Side-chain replacements in a minibinder against a Methylobacteriaceae protein

The starting design is an 86-residue minibinder that sits against a Methylobacteriaceae protein of unassigned function. All structures and binding outcomes here are computational estimates, and none has been measured.

Target sequence: MIQENAASLMPTLRGRHLYADQGVRVGRVREVRVGQDGTTLLAIVARRRLLGGGEIGIPVSTLSQVGPVLTMRGTRDTIRAIPPL

Starting design: MKQILELNVAGTTYTITFDKKSEKELFGYLVNMLKAKFGDDLEKARAEAKKLVAENEDSEYSDFYEDLVDFWDIVEEKDAAEAAAQ

Here is the predicted structure of the unmutated complex.
Amino acid sequence: MIQENAASLMPTLRGRHLYADQGVRVGRVREVRVGQDGTTLLAIVARRRLLGGGEIGIPVSTLSQVGPVLTMRGTRDTIRAIPPL
Amino acid sequence: MKQILELNVAGTTYTITFDKKSEKELFGYLVNMLKAKFGDDLEKARAEAKKLVAENEDSEYSDFYEDLVDFWDIVEEKDAAEAAAQ
Repeated sequence: MIQENAASLMPTLRGRHLYADQGVRVGRVREVRVGQDGTTLLAIVARRRLLGGGEIGIPVSTLSQVGPVLTMRGTRDTIRAIPPL
Repeated sequence: MKQILELNVAGTTYTITFDKKSEKELFGYLVNMLKAKFGDDLEKARAEAKKLVAENEDSEYSDFYEDLVDFWDIVEEKDAAEAAAQ
């Protein structure tokens, strides 16, 4: 179920801009990867420089797609605090 | 070597780190130019930054100009938060 959903979402996620609360730009999705637990799907996001840069893994289950916009919950501070991969 | 830039906009100091000295210098120049041109009109400064993104979207510097927009978004967010606290 989860892996079928990721495979169907990969063409729509890769290259897209990810936004957080209040329109904060998080970065671009580079790929979707299965996490170390073997079941969690992660969107690998190239995080914006002013949020700390690097690549971060965001669980696909926490992403929302409302209309044309791909979003997650978070403020600049919470996104900045995510450890890079 | 990390390049550190400090910027004062609307009474708040922001610190930004760059990998290249040329990026630090250009970013500082652009922020100060927008600040001089538009003063406290943060929306116009951000709109001009977005125009620079559009003019450079096919260049190797497109991410740099998007960082400029991100900077003004941060300044606007801080300004709005301070206004709401009043």

The binder faces a patch made of target arginines R25, R48, R49 and R76 and target leucine L50. Its second strand supplies I16 and F18, its first helix E23, and its third helix D63, E66, D67, D70, I74 and E77. Each step makes one replacement in the incumbent, the best design so far, and is judged against it.

Binder F18, on the second strand, rests against target R49. What does F18V do?

Result: The variant is a far poorer predicted binder, with no reliable pose on the target. Valine is probably too short to replace the broad ring lying against the arginine.

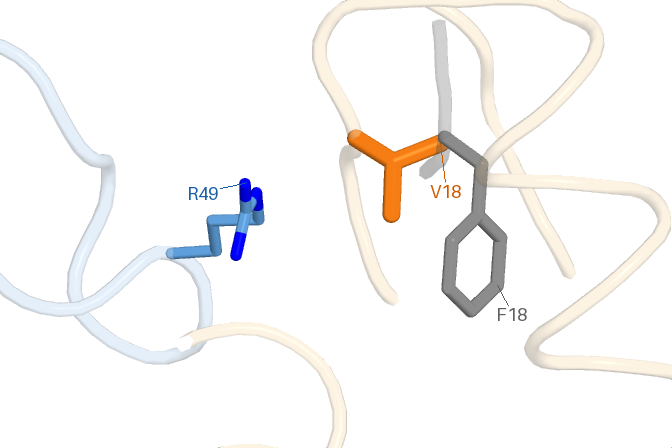
F18V beside target R49, with the old side chain gray, the new one orange and target residues blue. Dashes in these pictures mark polar contacts in a single prediction; a bond that most other predictions lack is treated as absent in the text.

In the third helix, binder D67 forms salt bridges with target R48 and R49 and also leans on R49. How does D67Y fare?

Result: It makes a much poorer predicted binder, and its placement is uncertain. Tyrosine removes a charge shared by two arginines and adds bulk, either of which could be responsible.

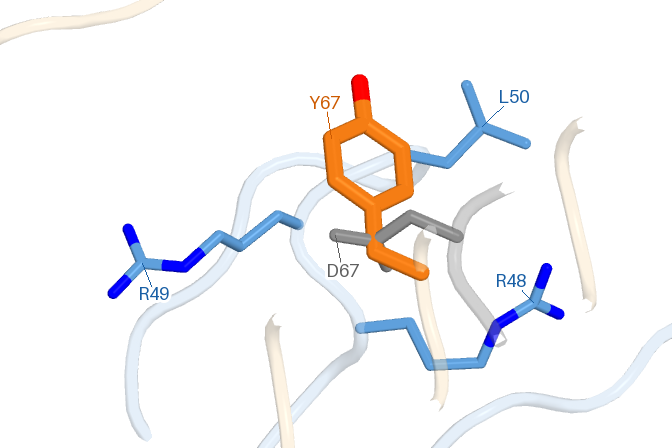
D67Y with target R48, R49 and L50.

Further along that helix, binder I74 nestles against target L50 and R76. What follows from I74Y?

Result: This is a far poorer predicted binder, without a dependable docked structure. The long, polar-tipped ring may not fit where a compact hydrophobic group does.

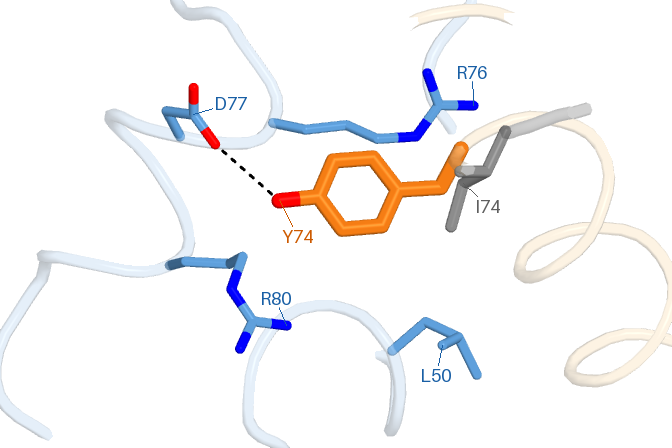
I74Y with target L50, R76, D77 and R80.

Binder D73, also in the third helix, only grazes target R76. How does D73E compare?

Result: D73E gives a better predicted binder and becomes the incumbent. E73 forms salt bridges with target R25 and R76, so the extra methylene group seems to bring the same charge within reach of both.

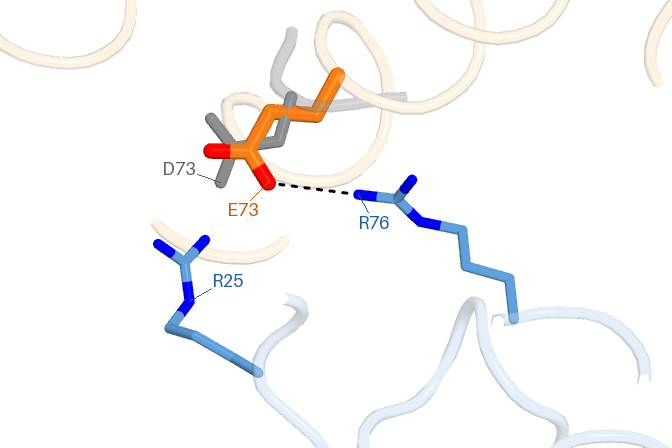
D73E with target R25 and R76.

Binder I74 still lies against target L50 and R76. What happens with I74V?

Result: Predicted binding is about the same, and the incumbent keeps I74. Valine holds both contacts, while binder T17 gains a backbone hydrogen bond to target R49. A slightly smaller branched side chain apparently serves here, although tyrosine does not.

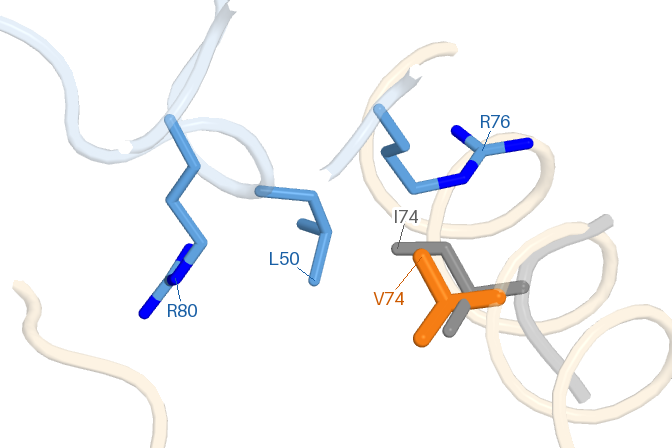
I74V with target L50, R76 and R80.

In the incumbent's third helix, E66 has a backbone hydrogen bond to target R25 and a salt bridge with target R48. What is the effect of E66V?

Result: A better predicted binder emerges, and E66V is carried forward with D73E. V66 sits against R25 and R48. Arginine has a hydrocarbon stem that valine can cover, and since other binder acids already pair with R48, this charge may be dispensable.

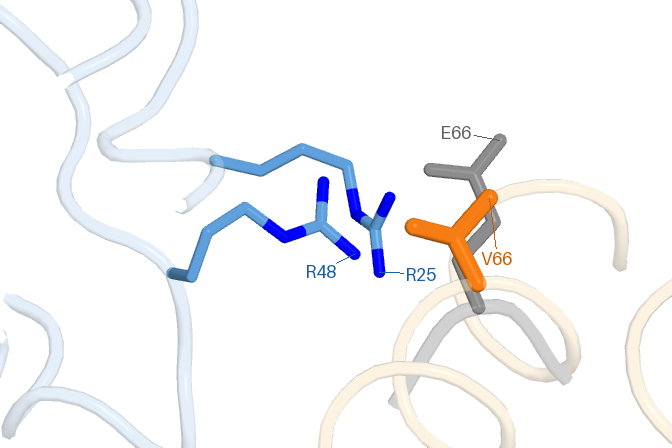
E66V with target R25 and R48.

One helical turn on, binder D70 now forms salt bridges with target R25 and R48. How does D70W turn out?

Result: The design is a far poorer predicted binder and cannot be placed with confidence. Tryptophan cannot form those salt bridges, and its size may crowd the site.

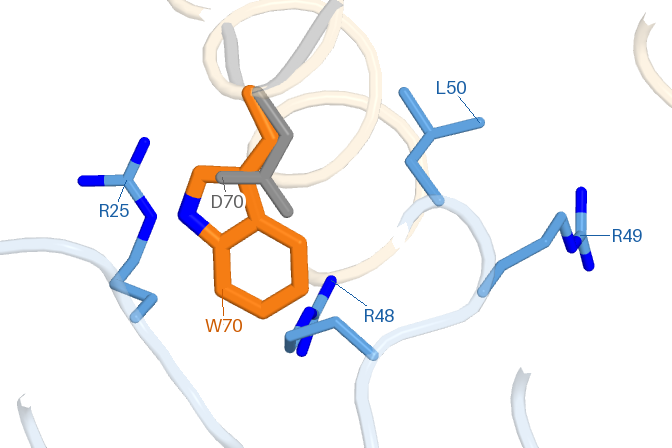
D70W laid onto the incumbent's pose, with target R25, R48, R49 and L50.

Binder K20 lies in a loop and has no consistent contact with the target. What does K20A do?

Result: It yields a much poorer predicted binder with no trustworthy pose. The interface contacts do not explain this loss.

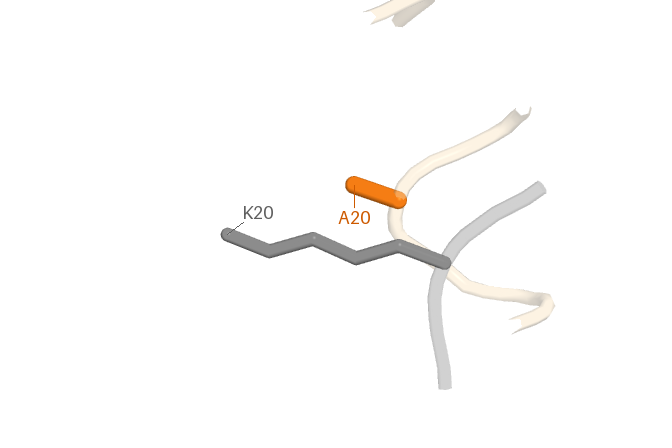
K20A laid onto the incumbent's pose, with no target residue near enough to draw.

Binder D70 remains paired with target R25 and R48. What comes of D70Y?

Result: Tyrosine also makes a far poorer predicted binder, with an unresolved binding mode. As with tryptophan, lost charge and added bulk are both plausible causes.

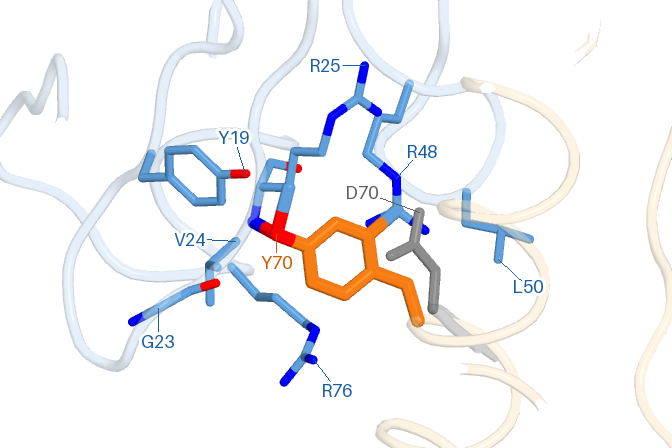
D70Y with nearby target residues, including R25, R48, L50 and R76.

From the first helix, binder E23 makes a salt bridge to target R49. How does E23G fare?

Result: The variant is a much poorer predicted binder, and no convincing complex emerges. Glycine removes the charge pair and may also loosen the helix.

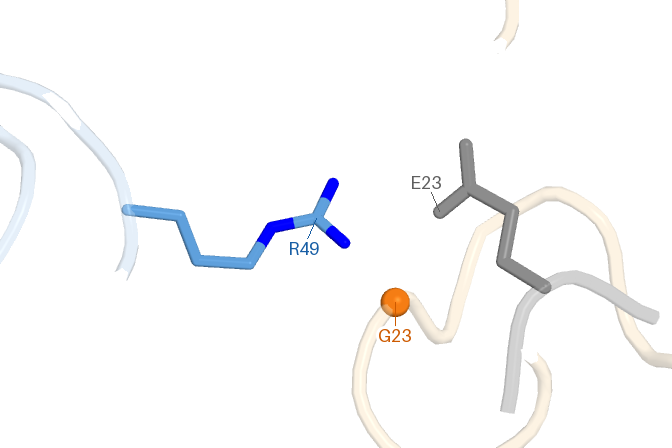
E23G laid onto the incumbent's pose, with target R49.

D70E lengthens the binder acid that bridges target R25 and R48. What is the outcome?

Result: It too is a far poorer predicted binder, lacking a reliable pose. Because the charge is retained, charge loss cannot explain every result at this position. Glutamate, tyrosine and tryptophan are all larger than aspartate, which suggests that its short reach matters.

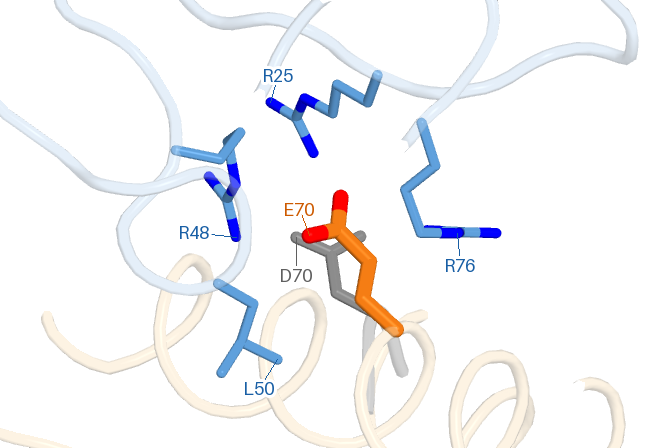
D70E with target R25, R48, L50 and R76.

On the second strand, binder I16 presses against target L50. How does I16L compare?

Result: Leucine makes a poorer predicted binder, so I16 stays. L16 still meets L50, and binder D70 gains a contact with L50, so the contacts alone do not explain the drop. Isoleucine's branch near the backbone may suit the strand better.

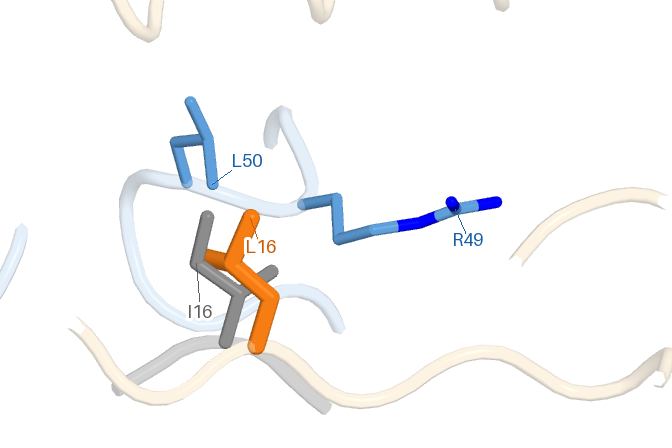
I16L with target R49 and L50.

What happens when I16M puts methionine in place of the binder isoleucine touching target L50?

Result: This is a far poorer predicted binder, whose position on the target is uncertain. Methionine is flexible and unbranched, and together with the leucine result this points to a preference for isoleucine's particular shape.

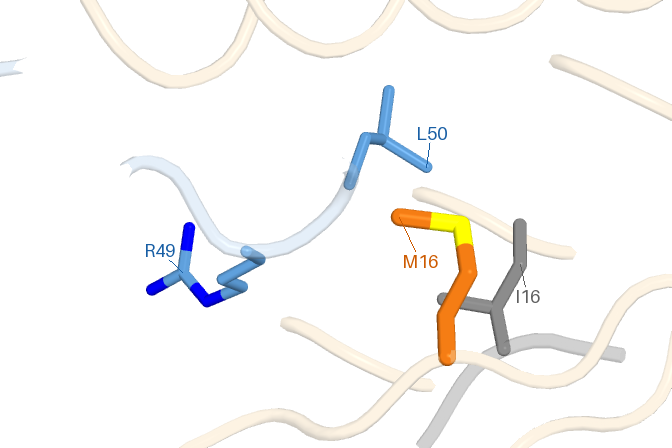
I16M with target R49 and L50.

Binder F64, in the third helix, makes no lasting contact with the target. What does F64L do?

Result: The variant is a better predicted binder, and F64L joins D73E and E66V in the incumbent. L64 only brushes target R49, but binder D67 regains the close fit against R49 that it has in the starting design. The benefit may be indirect, with the smaller side chain letting its neighbors settle.

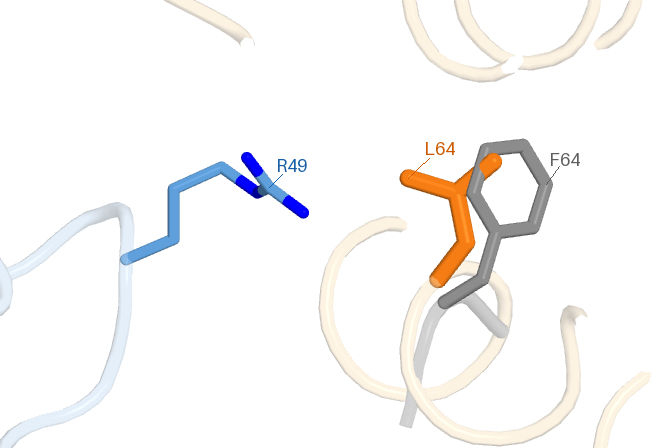
F64L with target R49.

Binder E77, toward the far end of the third helix, forms a salt bridge with target R76. How does E77Q turn out?

Result: It gives a much poorer predicted binder. Q77 still reaches R76, but through a hydrogen bond in place of the salt bridge. Since the two side chains are similar in size, the negative charge is probably what counts.

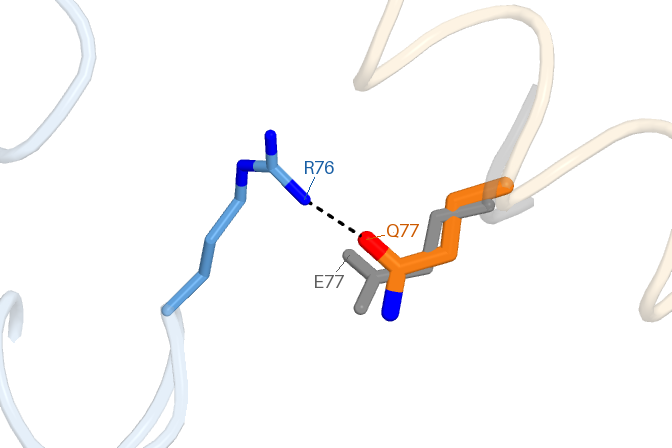
E77Q with target R76.

With binder E77 still paired to target R76 in the incumbent, what follows from E77K?

Result: Lysine produces a far poorer predicted binder with no credible pose. Like glutamine it removes the acid, and its positive charge probably repels R76 as well.

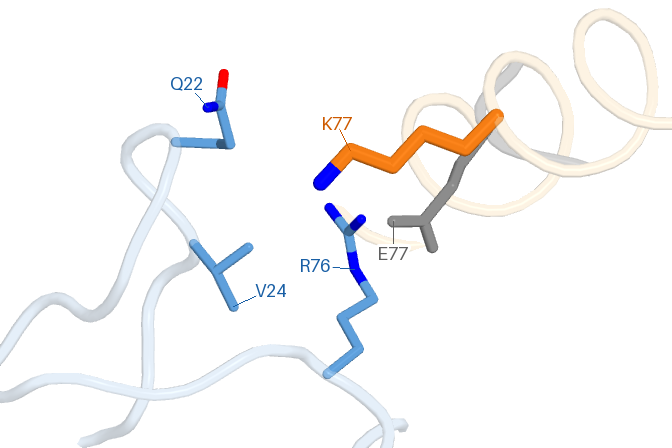
E77K laid onto the incumbent's pose, with target Q22, V24 and R76.

The best design overall carries F64L, E66V and D73E. It is a far better predicted binder than the start, and its interface is modelled with confidence.

Final design: MKQILELNVAGTTYTITFDKKSEKELFGYLVNMLKAKFGDDLEKARAEAKKLVAENEDSEYSDLYVDLVDFWEIVEEKDAAEAAAQ

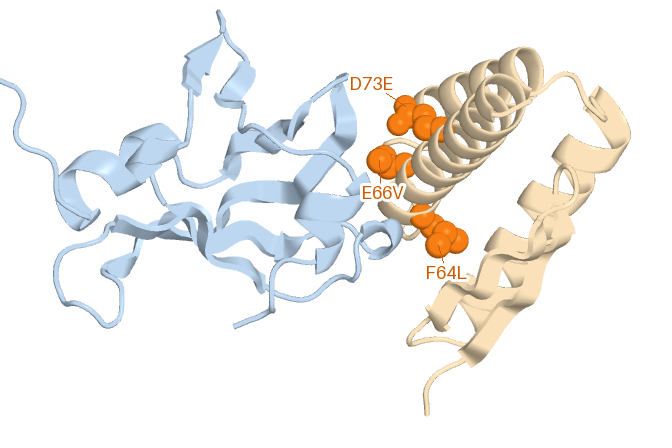
The whole final complex, with the target pale blue, the binder pale orange and the side chains from F64L, E66V and D73E as orange spheres.

Against this target, the predictions favor well-placed acids facing the arginines. On the binder, E23 pairs with target R49, D63 with R48, D67 with R48 and R49, D70 with R25 and R48, E73 with R25 and R76, and E77 with R76. Length matters along with charge, since position 70 prefers aspartate and position 73 glutamate.

They also favor closely fitted nonpolar side chains. Binder I16, F71 and I74 gather around target L50, binder F18 covers target R49, and binder V66 rests on target R48. Position 16 does best with isoleucine, 74 accepts isoleucine or valine, and 64 prefers leucine to phenylalanine. The predictions argue against aromatic rings at 67, 70 or 74, shrinking F18, and removing the acid at 23 or 77. They also favor keeping loop residue K20, although it has no regular partner on the target.